Designing a nanobody against deoxynogalonate monooxygenase

The target, a bacterial deoxynogalonate monooxygenase: MPGFEELDPKVTLADQFKTEEGPVVLVNLFTVDANEEDALVKAWSHDAAFMKTQPGYISTQLHKGIAGSSTFVNYAVWKDVESFRNAFTHPEFQHRIAQYPRTAIAKPHLFKKLAVDDHCVA

The starting nanobody: QVQLVETGGGLVQAGGSLRLSCVASGGTLDDAVFGWFRQAPGKERDFVAGINWANGNTYYQDSVKGRFTISRDNAKNTVYLQMNSLKPEDTAVYYCKAKNVLKARGSDDYEVWGRGTLVTVSS

The two are predicted to dock like this:
Amino acid sequence: MPGFEELDPKVTLADQFKTEEGPVVLVNLFTVDANEEDALVKAWSHDAAFMKTQPGYISTQLHKGIAGSSTFVNYAVWKDVESFRNAFTHPEFQHRIAQYPRTAIAKPHLFKKLAVDDHCVA
Amino acid sequence: QVQLVETGGGLVQAGGSLRLSCVASGGTLDDAVFGWFRQAPGKERDFVAGINWANGNTYYQDSVKGRFTISRDNAKNTVYLQMNSLKPEDTAVYYCKAKNVLKARGSDDYEVWGRGTLVTVSS
């Protein structure tokens, strides 16, 4: 199973799960030893198959770091915090993540899209 | 450290009922999610039912919905699986699992299994 670390130690994923907002973006940053990259992608694919069946799932995209980087970012969109919390805490999901390679570390965090005038929309 | 003990397995005829118990000790359950999993011979360990300890939300595999009910008793640190309308296909070793989900590494995290309890459903 992957190590779990907080992207923001002052506002943990558990803290975010106490709020109700939507839509939300999950950004999950992974690092892993280079010799376990394929195992990480395989484990992620298994998790993604489960997650796409869950209520409130909208989309996902796994990204790999360029230039031989052994890093990954999953960018996923969920209807709301409640939907993602229910999927993340689902015992089947929590069981499936045991298949991640032992050097994998994940830093999941929830975001909302910001509207910034002249640059981006929510 | 959290430890789990399952009881309630046994031999039962098809159509019968059993209630499994999973007693937790040795730690806090505030952020725990409990799951019952089962493993038939030659098969992978499959999810059956789960419950979030804090809020009581329940989860069921489609094949057991309407037949199985998971519940908890906070005062006894116990999770139950009521299994009704049992079928021979339900024959398996049933394992209780508890995981402290949302804890960062090095805090009070745990992921533990019980030893399992055998359920045999005869036709």

The site spans a helical stretch of the target from F88 to H95, a nonpolar patch at A14, F17 and F88, and the N-terminal loop from M1 to F4. Numbering is sequential along each chain and follows no antibody scheme.

All structures and binding outcomes here are computed, not measured in the lab. Each variant makes substitutions in the best nanobody so far, called the working design, and is compared with it.

Would a colleague be justified in expecting Y59H with L102N to bind more poorly than the starting design? Yes, predicted binding is far weaker. In CDR2, Y59 hydrogen-bonds to target T89 and rests against H90 and P91, while L102 in CDR3 covers the nonpolar patch. The variant cannot be placed reliably, so its contacts are unknown, but polar asparagine plausibly suits that patch poorly.

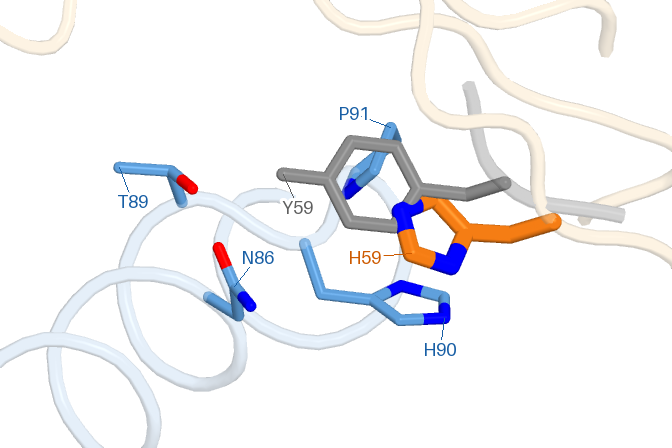
Y59H beside target N86, T89, H90 and P91, with the old side chain gray, the new one orange and target residues blue. Only one of the repeated predictions is pictured each time, with dashes for its possible hydrogen bonds; the text goes by what most predictions agree on, which may be fewer bonds.

Does a variant with Y59M and L102H retain less affinity? Yes, it is predicted to retain far less. Methionine lacks tyrosine's hydroxyl, and histidine is more polar than leucine. Either could matter, but no dependable binding geometry emerges.

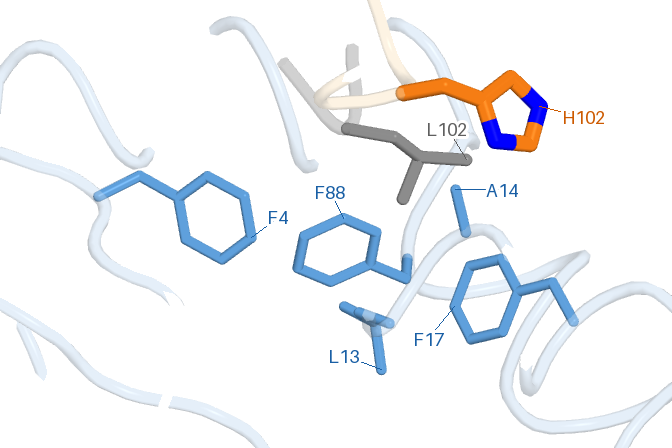
L102H, overlaid on the earlier pose, near target L13, A14, F17 and F88.

Are G35E, G50H and R105Y together bad news for binding? Yes, modelled binding suffers greatly. The glycines, in CDR1 and CDR2, only graze target P91, while R105 in CDR3 lies against target G3 and forms a backbone hydrogen bond with F4. Larger side chains may crowd P91, though the variant's placement is too uncertain to tell.

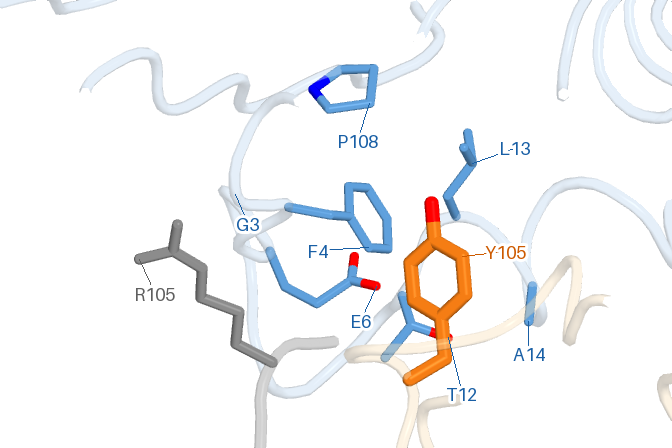
R105Y, overlaid on the earlier pose, near target G3, F4 and E6.

Is N52T likely to strengthen binding? Yes, the predicted gain is large, and this becomes the working design. Asparagine at this CDR2 position hardly reaches target T89, whereas threonine sits against it and hydrogen-bonds to its backbone. The short, branched side chain seems to hold its hydroxyl at a useful distance.

The surroundings adjust too. Binder N57 now meets target H90, and binder Y59 meets target E92. In the framework, F47 trades target H90 and P91 for H95, which binder F37 releases.

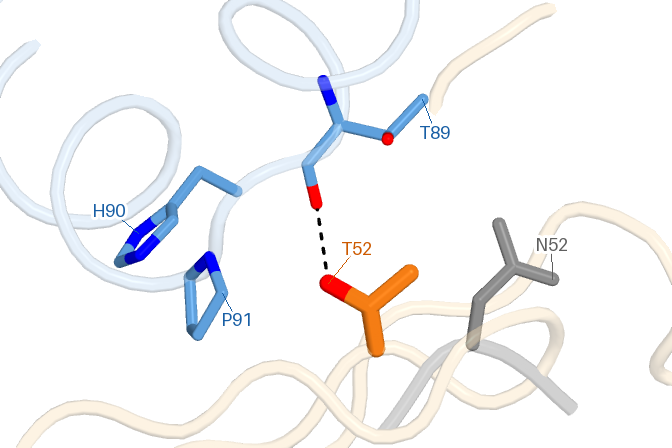
N52T beside target T89, H90 and P91.

If Y59T and L102F were the only differences from the working design, would binding stay the same? No, it is predicted to increase, and both are carried forward. T59 gives up tyrosine's contact with target H95 but keeps P91 and E92, adding a hydrogen bond to E92. F102 keeps leucine's partners and also reaches target L13, suggesting that the ring covers the nonpolar patch more fully. Either substitution, or both, could account for the gain.

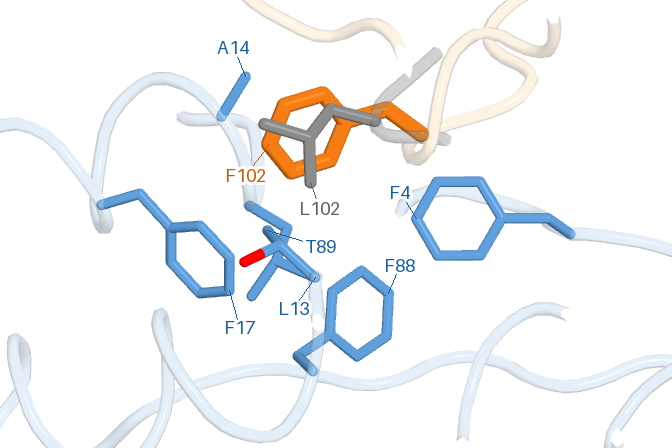
L102F among target L13, A14, F17 and F88.

Is it true that V33Y with I51E binds more poorly than the working design? Yes, far more poorly in the prediction. V33 in CDR1 nestles against target P91 and Q94, while I51 in CDR2 only skims P91. No trustworthy complex results, but tyrosine may be too bulky, or glutamate may unsettle a position that usually faces the nanobody's core.

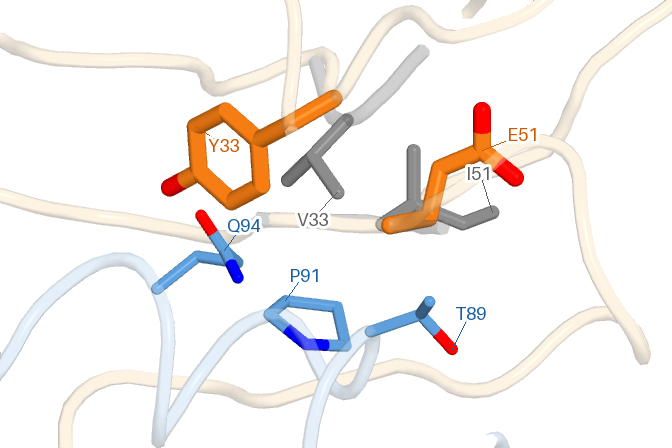
V33Y and I51E with target T89, P91 and Q94.

Does the V101P variant hold less affinity? No, its predicted affinity is about the same, and the working design keeps valine. In CDR3, V101 touches target F88, T89 and Q94, whereas proline touches only Q94. The lost contacts may matter little, or proline's rigidity may offset them.

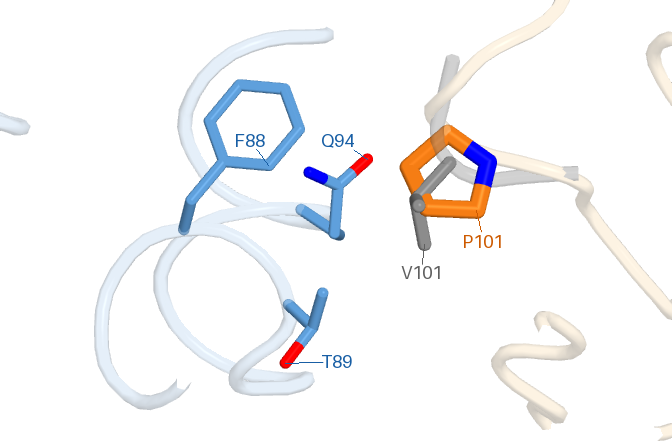
V101P beside target F88, T89 and Q94.

Does V33T spell trouble for binding? Yes, computed binding weakens. Threonine keeps valine's contact with target Q94 but loses P91. The side chains are similar in shape, so the likely cost is a hydroxyl replacing a methyl beside the nonpolar proline ring.

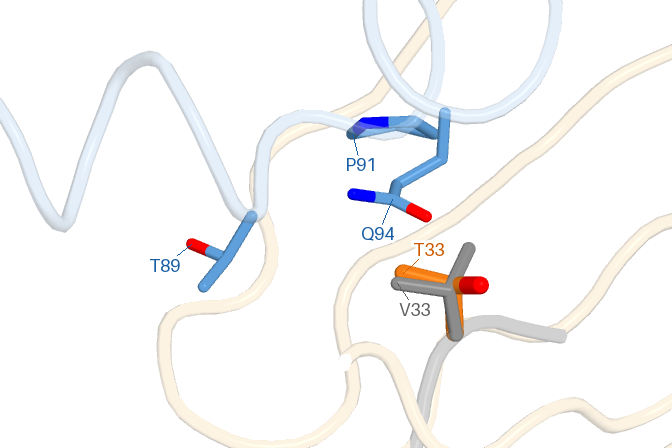
V33T beside target T89, P91 and Q94.

Are T52R, N57A and V101G likely to tighten binding? No, they are predicted to weaken it greatly, leaving no credible pose. Arginine replaces the threonine bonded to target T89, alanine shortens the side chain lying on target H90, and glycine may loosen CDR3. Their separate effects are unknown.

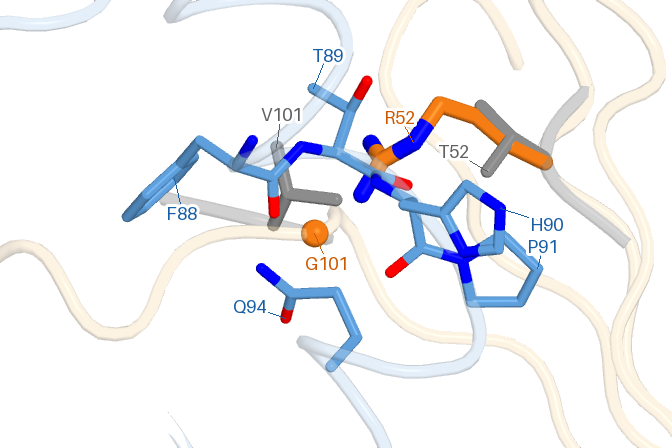
T52R and V101G, overlaid on the earlier pose, near target F88, T89, H90, P91 and Q94.

With only V33I, T59I and K99I changed, would binding hold steady? No, it is expected to fall sharply. I33 adds contact with target T89, and I59 adds target H95 but loses the hydrogen bond to E92. In CDR3, K99 touches target M1 and hydrogen-bonds to Q94, whereas I99 finds no lasting partner. The extra nonpolar contact apparently cannot replace the polar bonds.

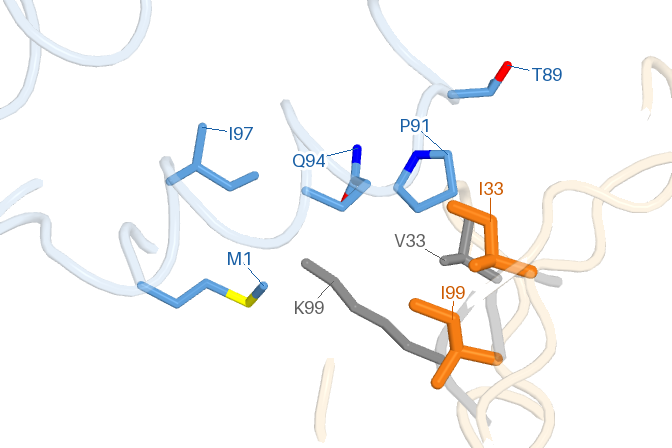
V33I and K99I with target M1, T89, P91 and Q94.

A colleague suspects that N57Q, V101P and A104D together weaken binding; does the prediction agree? No, predicted binding is stronger, and all three enter the working design. Q57 stays against target H90, and P101 again touches only target Q94. In CDR3, the binder's A104 scarcely meets target F4, but aspartate hydrogen-bonds to its backbone.

Binder R105 also gains contact with target G3, while binder T52 keeps its hydrogen bond to target T89 but packs less closely. Since V101P alone is about neutral, a firmer hold on the N-terminal loop is a plausible explanation, though no variant isolates it.

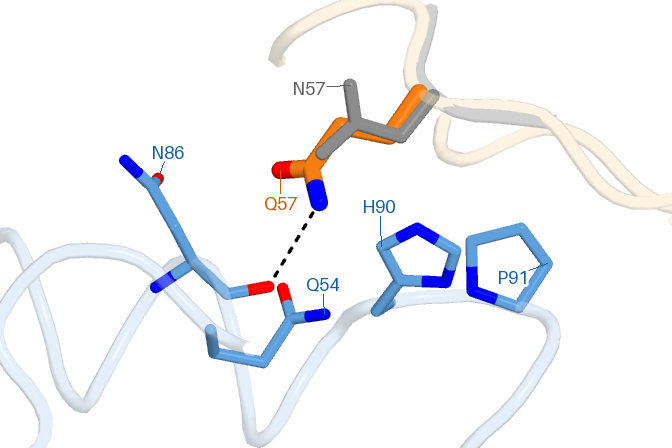
N57Q near target Q54, N86, H90 and P91.

Does a variant with T52S, T59Y and D104E keep less affinity? Yes, far less is predicted, and the nanobody shifts on the target. S52 and E104 lose the hydrogen bonds to the target backbone at T89 and F4, and binder N55 loses its bond to target N86. Y59 makes its own hydrogen bonds to target N86 and T89, apparently without compensating. Even conservative substitutions may upset bonds that depend on exact reach.

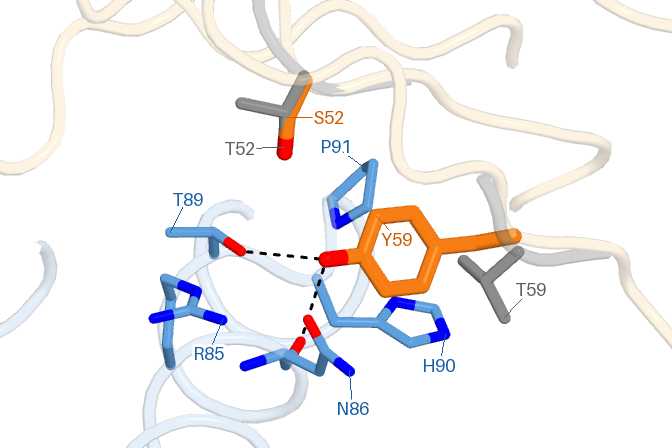
T59Y and T52S near target N86, T89, H90 and P91, with the old binder overlaid on the new pose.

Is T58W with R105E bad news? Yes, predicted binding drops. Position 58 in CDR2 stays at the fringe of target H90 and P91 with either side chain. R105, however, lies along target M1, P2 and G3 and hydrogen-bonds to the backbones of target M1 and R102, while glutamate merely brushes M1. Its inability to donate hydrogen bonds to backbone carbonyls is the likelier cause.

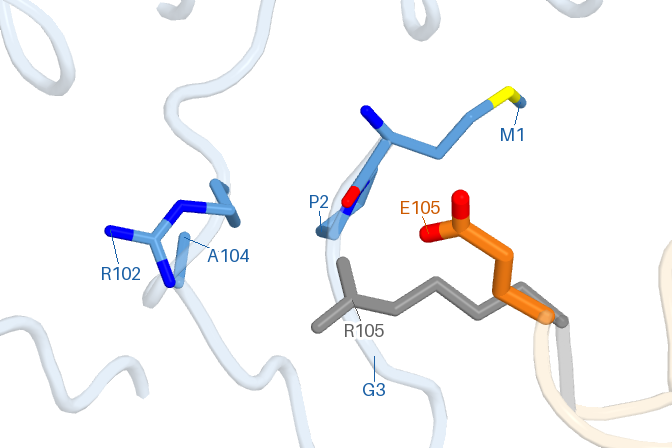
R105E near target M1, P2, G3 and R102.

Should I51G, R105F and Y110L be expected to strengthen binding? No, modelled binding is far weaker, with no convincing placement. Phenylalanine cannot make arginine's side-chain hydrogen bonds, and leucine replaces a CDR3 ring resting on target M1. I51 has little target contact, so any harm from glycine may come through the nanobody's fold.

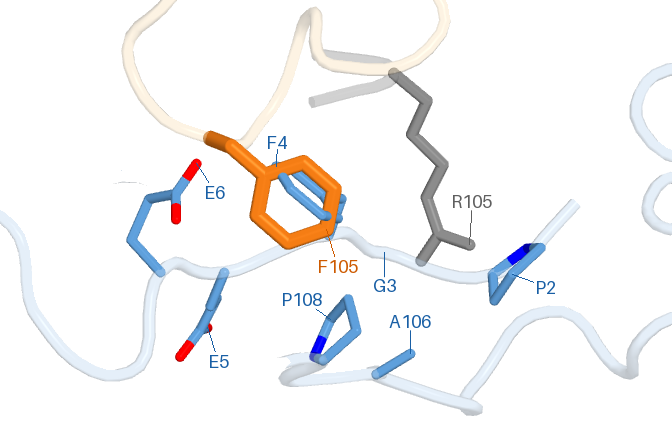
R105F, overlaid on the earlier pose, near target P2, G3, F4 and E6.

If only K99F and P101V differed, would binding be unchanged? No, a large decrease is predicted. F99 touches target Q94 but loses lysine's hydrogen bonds to it and the contact with target M1. V101 regains target F88. Because valine and proline perform alike in the earlier comparison, losing lysine is the probable cause.

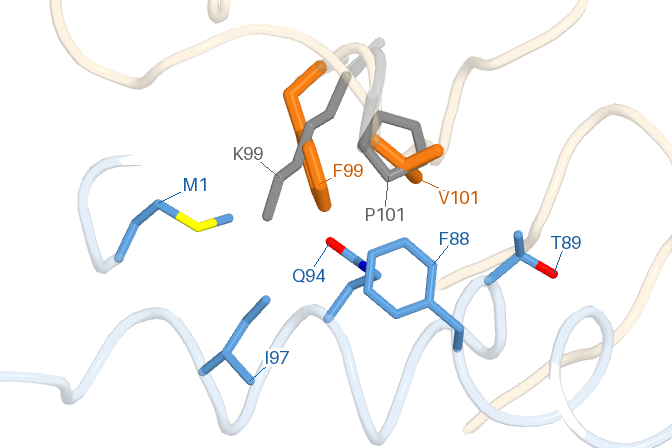
P101V and K99F with target M1, F88, T89 and Q94.

The best design overall carries N52T, N57Q, Y59T, V101P, L102F and A104D. Its interface is modelled with confidence, and it is predicted to bind far better than the starting nanobody.

Its sequence: QVQLVETGGGLVQAGGSLRLSCVASGGTLDDAVFGWFRQAPGKERDFVAGITWANGQTTYQDSVKGRFTISRDNAKNTVYLQMNSLKPEDTAVYYCKAKNPFKDRGSDDYEVWGRGTLVTVSS

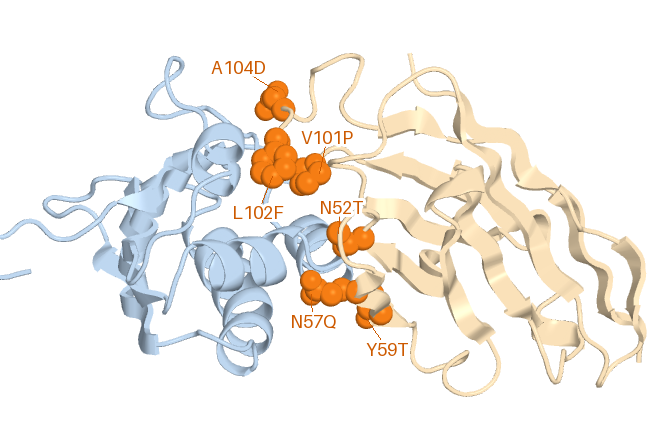
The final complex, with the target pale blue, the binder pale orange and side chains that differ from the start as orange spheres.

Along the target's helical stretch, the predictions favor compact side chains and well-placed hydrogen bonds. The clearest case is binder T52, bonded to the backbone of target T89. They also favor a small nonpolar valine at binder position 33 against target P91, and lysine at 99 as a donor to target Q94. Threonine at 59, bonded to target E92, and phenylalanine at 102, on target L13, A14, F17 and F88, are supported as a pair. At the target's N-terminal loop, the favored design holds the backbone through binder D104 and R105. Binder position 101 accepts valine or proline.

The predictions disfavor polar threonine at binder position 33. On the less direct evidence of combined substitutions, they also argue against polar residues at 102, nonpolar ones at 99, bulk at 35 and 50, and replacing I51, T52 or R105.